A lysine is the only positively charged residue in the largely hydrophobic site examined here, which lies on a protein kinase domain-containing protein from Glaesserella parasuis. The binder is a 64-residue miniprotein with two helices. All structures and binding effects are model predictions, not experimental findings.

Target sequence: MGLTKNLNSASTALTQIGQKMGTSQYMSPEILSGGDYSIQSDIFAIGVVMEELQLDSKYDKIMQKCTARKPKDRYMSVQEIINDINHLMGE

Starting binder: GPPLTENERKLRKIYRQIAEEKQKYKEAKKKAKGGDPKAKEEAKKIRKKIIKLIVQMAKILANQ

Modelled complex:
Amino acid sequence: MGLTKNLNSASTALTQIGQKMGTSQYMSPEILSGGDYSIQSDIFAIGVVMEELQLDSKYDKIMQKCTARKPKDRYMSVQEIINDINHLMGE
Amino acid sequence: GPPLTENERKLRKIYRQIAEEKQKYKEAKKKAKGGDPKAKEEAKKIRKKIIKLIVQMAKILANQ
């Protein structure tokens, strides 16, 4: 990993931005264990932001799926999250 | 250090906006618990704004 050229593809990770701004509360379990930033870690961070807002319970399933402990149990893409949020906002 | 990418600049701005609106949301919810109907409506408006900011943030992440 120290010689990898993939650092630029992860440079705008939401978790990195939170760290630079003085918080680690958005870090997923795999990041806390030394893993690399990824789309899965960004999905986790989105879920934590939603949880902090104490939104209506209709958003609970979205937040819980975003913050699933195992990355494979989370959304597969950020677009899926957008679709679910937009659906609930339209209700 | 190196200059920020366009995406990083946008994400930092949205992140700050969410943090600001979260604080306003907390304050509006406290007033709404006190029975202030205008604060109840304000909390609803802030919640919608924050959700839209989350969607904007997600769209930037999806495009990189």
């Amino acid at each position: 990993m120290g010689l990898t050229k993939n650092l630029n593809s992860a440079s705008t990770a939401l978790t990195q931005i939170g760290q630079k701004m003085g918080t680690s509360q958005y870090m997923s379990p795999e990041i806390l264990s030394g893993g690399d930033y990824s789309i899965q870690s960004d999905i986790f961070a989105i879920g934590v932001v939603m949880e902090e807002l104490q939104l209506d319970s209709k958003y609970d399933k979205i937040m819980q799926k975003c913050t699933a402990r195992k990355p494979k149990d989370r959304y597969m893409s950020v677009q899926e999250i957008i679709n679910d949020i937009n659906h609930l906002m339209g209700e | 250090g190196p200059p920020l990418t366009e995406n990083e600049r946008k994400l930092r701005k949205i992140y700050r906006q969410i943090a600001e609106e979260k604080q306003k949301y907390k304050e509006a919810k406290k007033k709404a618990k006190g029975g202030d109907p205008k604060a109840k409506e304000e909390a609803k408006k802030i919640r919608k704004k924050i959700i839209k900011l989350i969607v904007q943030m997600a769209k930037i992440l999806a495009n990189q």

Each variant alters the binder and is compared with the reference, the best design up to that point.

## Positions 18, 47 and 62

Together, p.Ile18Val, p.Arg47Tyr and p.Ala62Trp are predicted to diminish binding sharply. In the reference, Ile18 grazes target Val49, Arg47 forms a salt bridge with target Asp56, and Ala62 rests on target Val78. Losing the charge or crowding the alanine's place could hurt, but the variant has no reliable pose to show which.

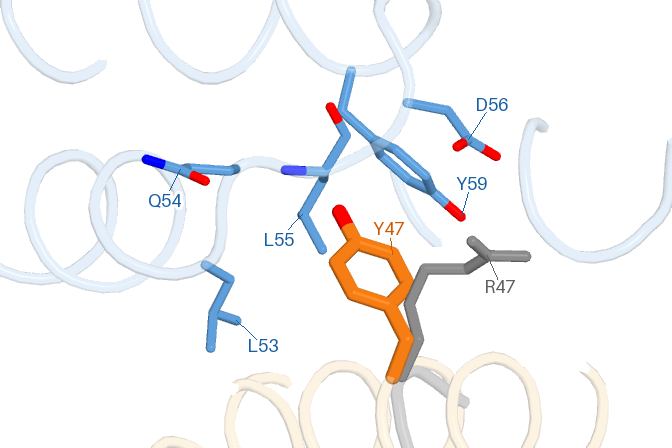
The change p.Arg47Tyr near target Leu55, Asp56 and Tyr59, overlaid on the reference pose, with the old side chain gray, the new orange and the target's residues blue. The close-ups each come from a single predicted structure, whose polar contacts are dashed; the text goes by what most predictions agree on, which may be fewer bonds.

## Positions 11, 16 and 61

The combination of p.Leu11Ile, p.Arg16Asn and p.Leu61Lys is predicted to diminish binding severely, and it too cannot be placed with confidence. Originally, Leu11 contacts target Thr12 and Ile17, Arg16 target Met21, and Leu61 target Leu14, Asp42 and Ile46. A lysine in that last, mostly hydrophobic setting is a plausible but unproven cause.

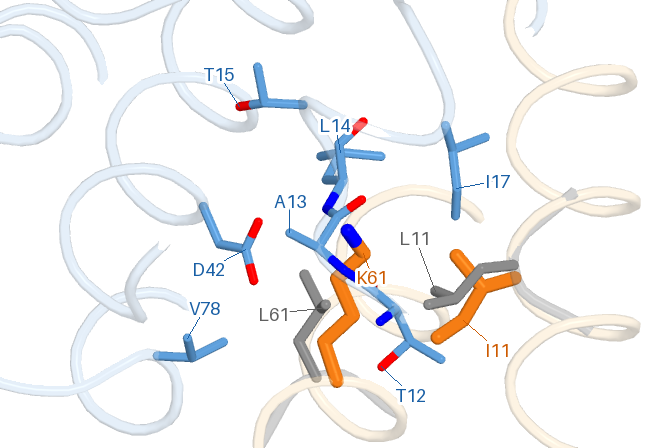
The changes p.Leu61Lys and p.Leu11Ile near target Leu14, Ile17 and Asp42, overlaid on the reference pose.

## Arginine at 25

The change p.Tyr25Arg is predicted to boost binding. On the first helix, tyrosine only brushes target Leu53 and Gln54, whereas arginine hydrogen-bonds to the backbone of both. Its long, flexible side chain probably suits the exposed carbonyls where this target helix ends. The variant becomes the reference.

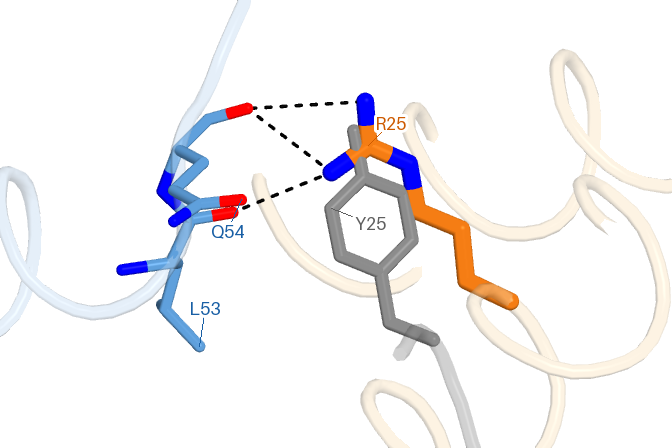
The change p.Tyr25Arg beside target Leu53 and Gln54.

## Histidine at 47

A boost in binding is predicted for p.Arg47His, which is carried forward. On the second helix, histidine trades the salt bridge with target Asp56 for a hydrogen bond and also lies against target Leu55, which binder Ile51 releases. A compact polar ring may fit this loop better than a long charged chain.

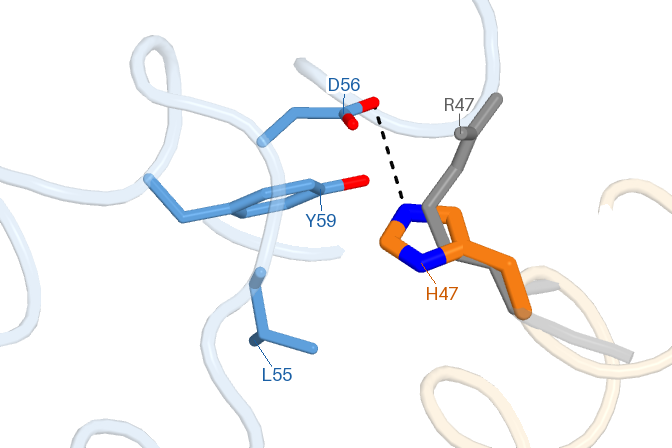
The change p.Arg47His beside target Leu55, Asp56 and Tyr59.

## Proline at 61

With p.Leu61Pro, predicted binding is greatly diminished. Leucine nestles against target Leu14 and Ile46; proline makes no lasting contact and, lacking an amide hydrogen, may distort the helix. Although the second helix gains contacts elsewhere, the first loses some with target Ile17, Tyr26 and Leu53.

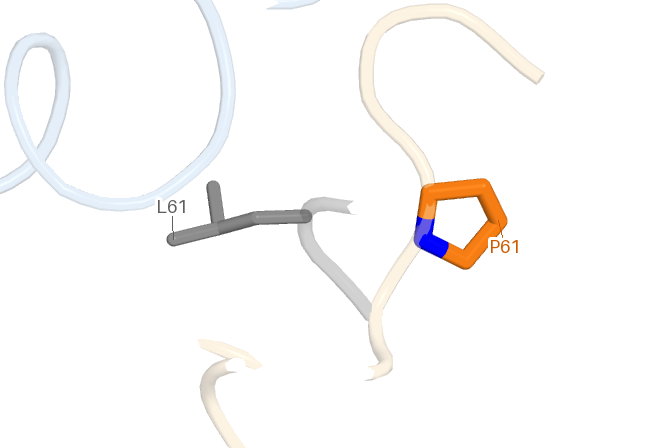
The change p.Leu61Pro, with the old binder laid onto the new pose and no target residue close enough to draw.

## Valine at 51

The change p.Ile51Val is predicted to boost binding and joins the reference. Valine keeps isoleucine's contacts with target Tyr59 and Met89, while binder His47 now bonds to the backbone of target Asp56. The shorter side chain may let the helix settle, though the contacts offer no clear explanation.

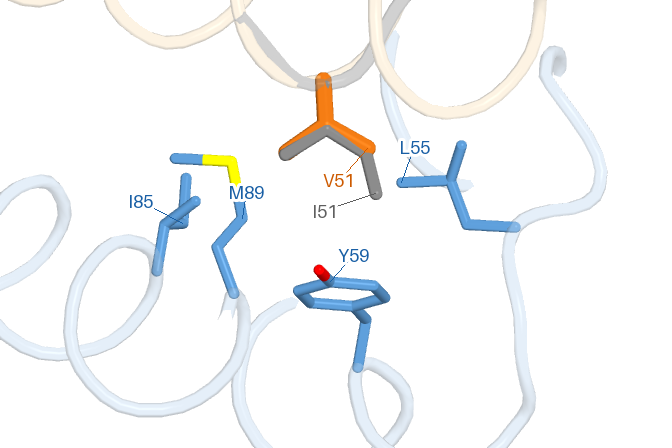
The change p.Ile51Val among target Leu55, Tyr59, Ile85 and Met89.

## Leucine at 55

Predicted binding is essentially unchanged by p.Val55Leu. Valine sits on target Ile85, and leucine extends to target Ile82, Asn86 and Met89 as well. The wider contact brings no evident benefit, so valine stays.

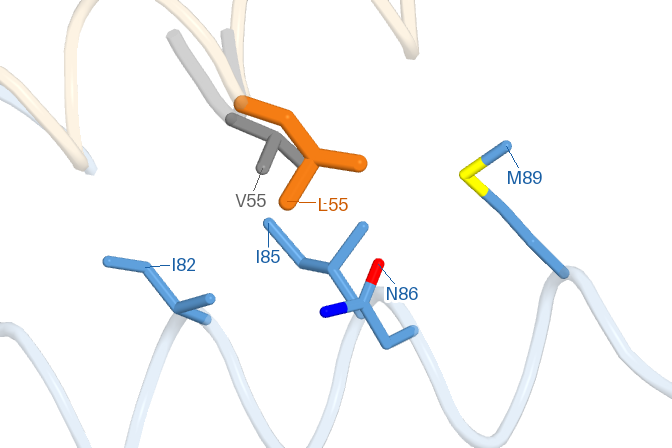
The change p.Val55Leu among target Ile82, Ile85, Asn86 and Met89.

## Positions 8, 58 and 64

Combining p.Glu8Phe, p.Ala58Ser and p.Gln64Leu is predicted to diminish binding markedly. Phe8 firms up a faint contact with target Ala13, and Ser58 brings a hydroxyl to target Ile82, where alanine lay. Leu64 loses glutamine's contact with target Ser11 and hydrogen bond to target Asp42. Both latter changes look chemically unfavorable, but neither is isolated.

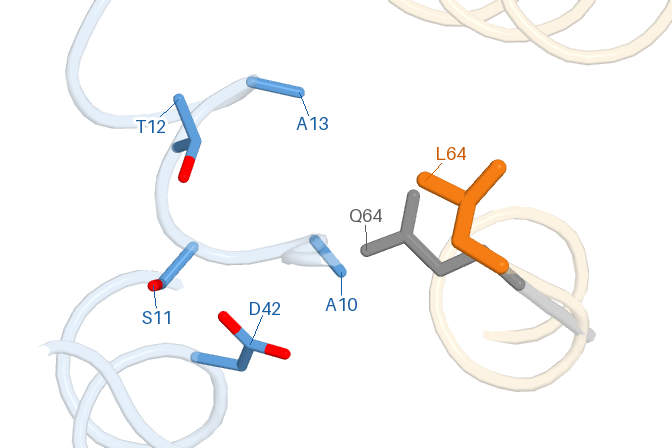
The change p.Gln64Leu near target Ala10, Ser11 and Asp42.

## Leucine at 8

The change p.Glu8Leu leaves predicted binding about level and is not retained. Glutamate skims target Ala13, Gln16 and Ile17, while leucine settles on Ala13. This peripheral position apparently tolerates a hydrophobic residue without rewarding it.

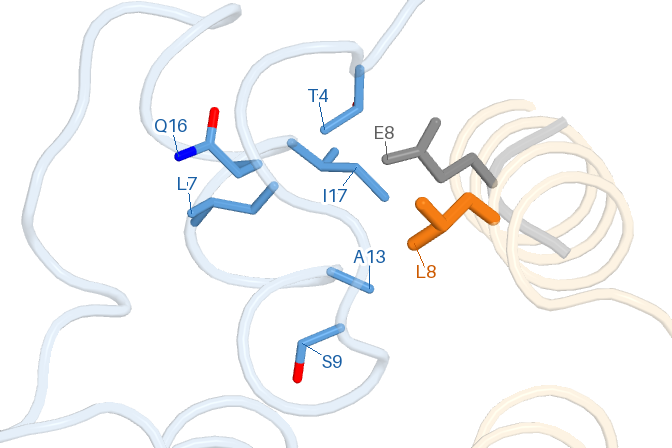
The change p.Glu8Leu near target Ala13, Gln16 and Ile17.

## Histidine at 55

For p.Val55His, the prediction is strongly diminished binding. Histidine reaches beyond valine's partner, target Ile85, to target Ile82, Asn86 and Met89, just as leucine does. The difference is therefore probably chemical, with a rigid polar ring poorly suited to this mostly nonpolar patch.

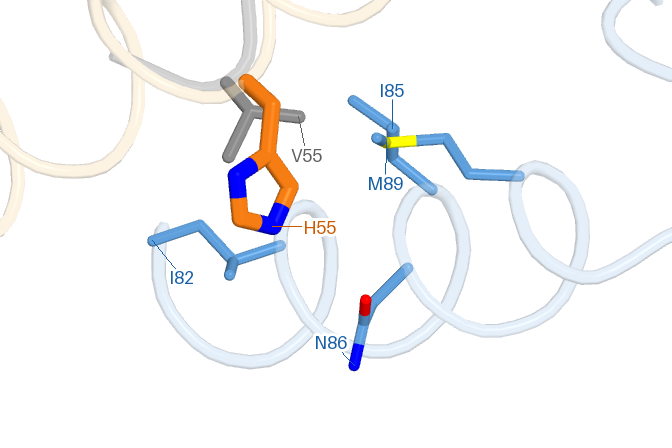
The change p.Val55His among target Ile82, Ile85, Asn86 and Met89.

## Positions 22, 25 and 55

Jointly, p.Lys22Ile, p.Arg25Met and p.Val55Arg are predicted to diminish binding drastically, leaving no dependable pose. Neither new side chain at 22 or 25 can reproduce the reference's hydrogen bonds to the backbone of target Glu52 and Leu53, and Arg55 puts a charge where valine meets target Ile85. Any of these could contribute.

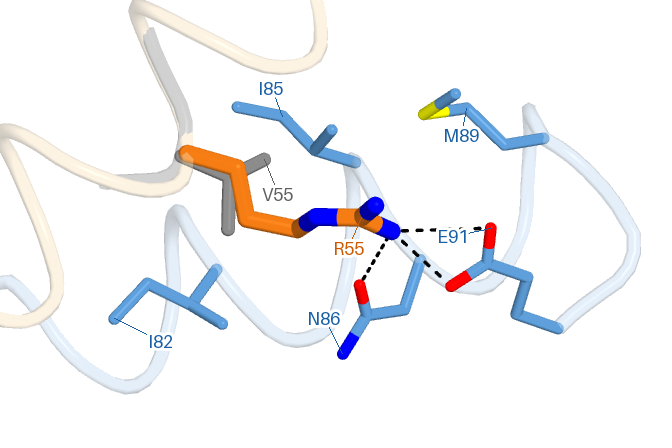
The change p.Val55Arg with target Ile82, Ile85, Asn86 and Met89.

## Serine at 12

Little difference in binding is predicted for p.Arg12Ser, and the reference stands. Arginine leans on target Ile17, which serine scarcely reaches, so that contact seems dispensable.

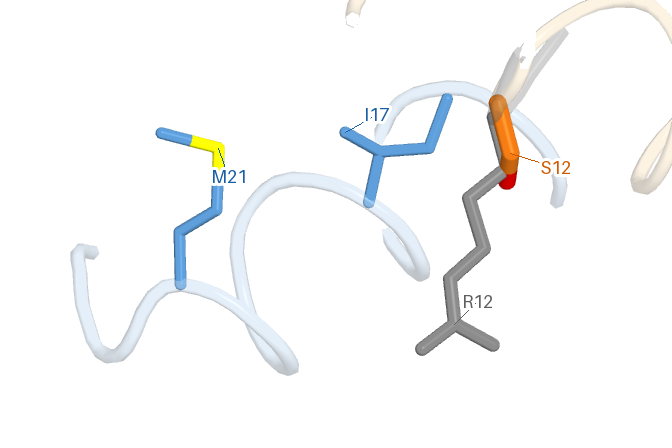
The change p.Arg12Ser near target Ile17 and Met21.

## Valine at 47

The change p.His47Val is predicted to diminish binding heavily. Histidine covers target Leu55 and Asp56 and bonds to the latter's backbone; valine hardly meets either, and binder Ile54 also loses target Leu55. The loop appears to need both reach and a polar partner, which arginine and histidine each supply.

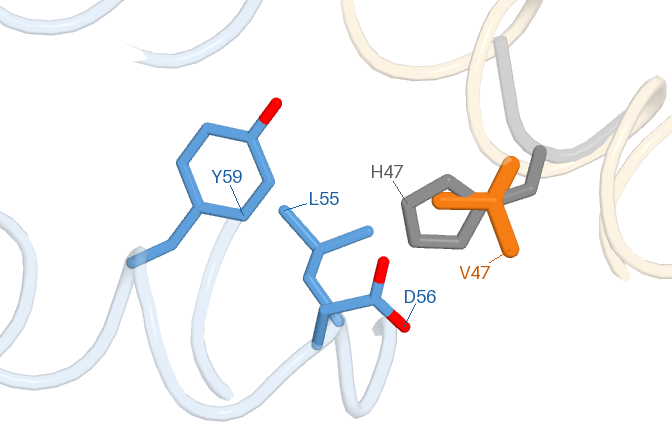
The change p.His47Val near target Leu55, Asp56 and Tyr59.

## Positions 15, 57 and 62

Made together, p.Tyr15Gly, p.Met57Phe and p.Ala62Glu are predicted to diminish binding. Glycine gives up tyrosine's contacts with target Met21 and Tyr26, including a hydrogen bond to the latter. Phe57 meets target Ile17 instead of target Leu14 and Val49, while Glu62 remains on target Val78. The whole pose shifts, and the cost cannot be assigned to one change.

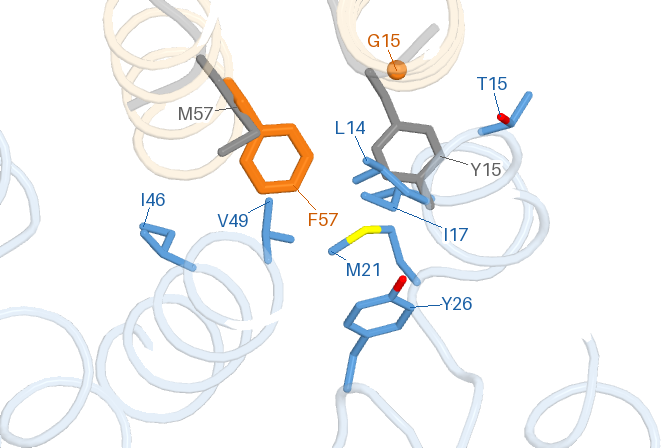
The changes p.Tyr15Gly and p.Met57Phe near target Leu14, Ile17, Met21, Tyr26 and Val49.

## Lysine at 12

With p.Arg12Lys, binding is predicted to hold steady, so arginine remains. Lysine keeps the charge but loosens the contact with target Ile17. Given the similar result with serine, neither feature seems important.

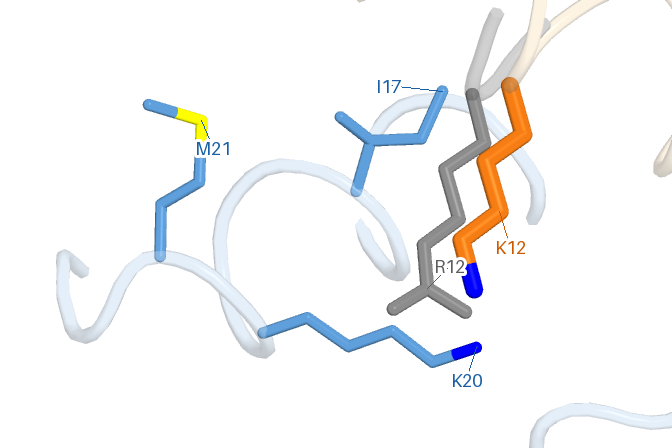
The change p.Arg12Lys near target Ile17, Lys20 and Met21.

## Asparagine at 18

The change p.Ile18Asn is predicted to boost binding and enters the reference. Both residues lie against target Leu53, so local contacts do not explain the gain. A subtle repositioning may, since binder Arg25 gains a hydrogen bond to the backbone of target Gln54, and binder Thr5 and Gln64 both bond to target Thr12.

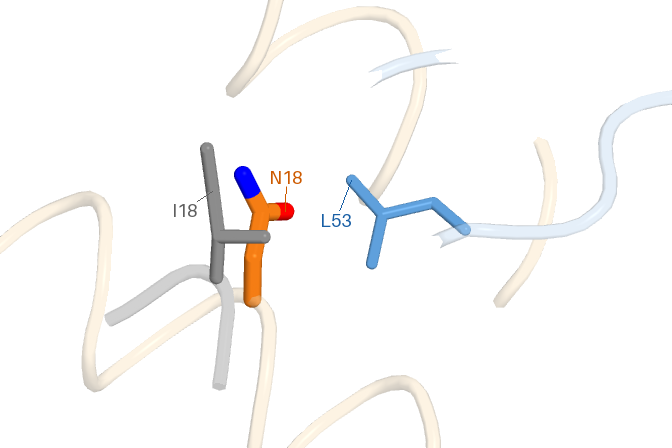
The change p.Ile18Asn beside target Leu53.

## Alanine at 55

Diminished binding is predicted for p.Val55Ala. Where valine rests on target Ile85, alanine only grazes target Ile82, Ile85 and Asn86. Set beside the leucine and histidine results, this suggests a need for an aliphatic side chain at least as large as valine.

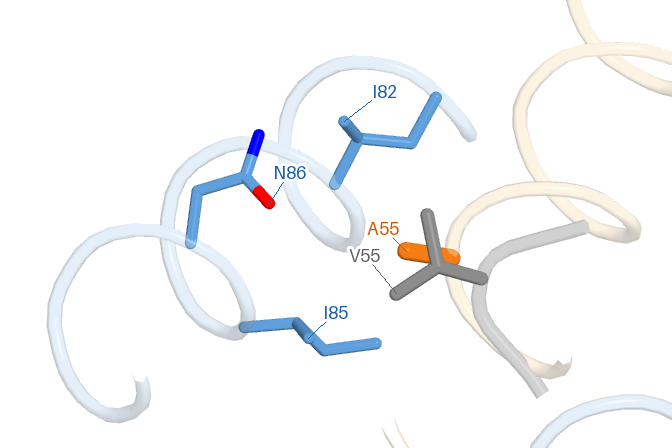
The change p.Val55Ala near target Ile82, Ile85 and Asn86.

## Tyrosine at 25

The reversion p.Arg25Tyr is predicted to diminish binding. Tyrosine just skirts target Gln54 and Asp56, forfeiting arginine's bonds to the backbone of target Leu53 and Gln54, and several contacts near the binder's N-terminus lapse. Arginine's advantage thus holds in a second background.

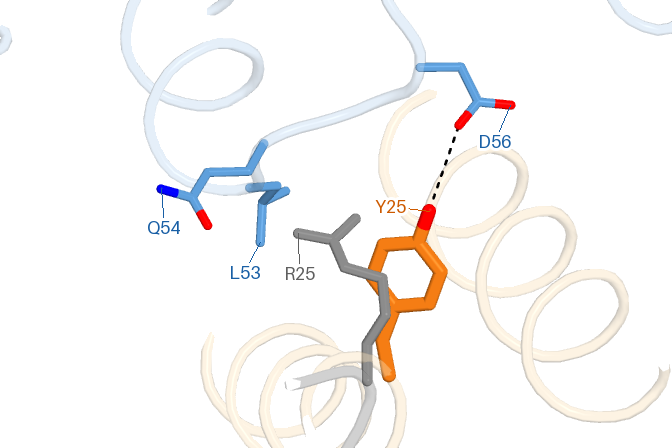
The change p.Arg25Tyr near target Leu53, Gln54 and Asp56.

## Positions 11, 12 and 15

As a set, p.Leu11Ile, p.Arg12Leu and p.Tyr15Leu are predicted to boost binding, and all are kept. Ile11 stays on target Ile17, and Leu12 joins it, removing a positive charge near target Lys20. Leu15 exchanges target Met21 and Tyr26 for target Val49. Binder Pro2, Pro3 and Leu4 now engage target Lys20, while contacts with target Thr12 are lost. Better hydrophobic fit may be responsible, but no single change can take the credit.

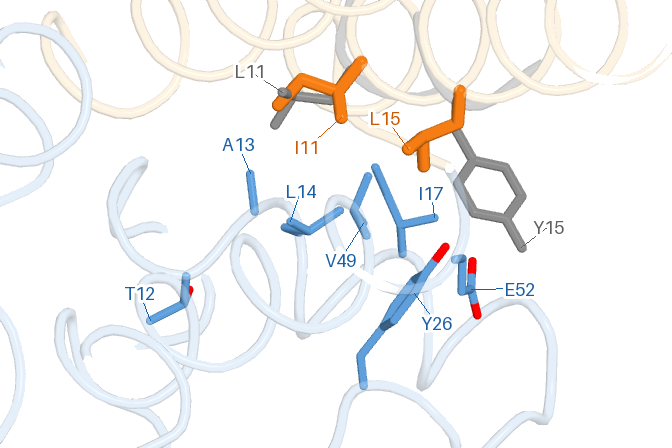
The changes p.Tyr15Leu and p.Leu11Ile near target Leu14, Ile17, Tyr26 and Val49.

## The resulting design

This last variant is the best overall, with a confidently modelled interface and predicted binding far above the starting design's. It carries p.Leu11Ile, p.Arg12Leu, p.Tyr15Leu, p.Ile18Asn, p.Tyr25Arg, p.Arg47His and p.Ile51Val.

Final binder: GPPLTENERKILKILRQNAEEKQKRKEAKKKAKGGDPKAKEEAKKIHKKIVKLIVQMAKILANQ

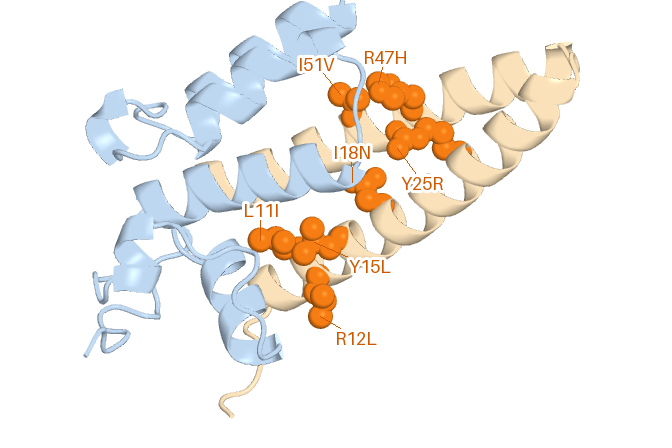
The final complex, with the target pale blue, the binder pale orange and side chains that differ from the start as orange spheres.

## What the target wants

The predictions favor an aliphatic core: valine at binder position 51 against target Tyr59 and Met89, valine or leucine at 55 against target Ile85, and leucine at 61 against target Leu14 and Ile46. Aliphatic residues at 11, 12 and 15, facing target Ile17 and Val49, are favored as a group. At the rim, the predictions favor hydrogen bonds to the target's backbone, from Arg25 to Leu53 and Gln54 and from His47 to Asp56. Asparagine is preferred to isoleucine at 18 for less clear reasons, while positions 8 and 12 tolerate some variety.

The predictions argue against proline at 61, histidine or alanine at 55, valine at 47 and tyrosine at 25. Charged residues at 55 and 61 also look risky, although they appear only alongside other changes.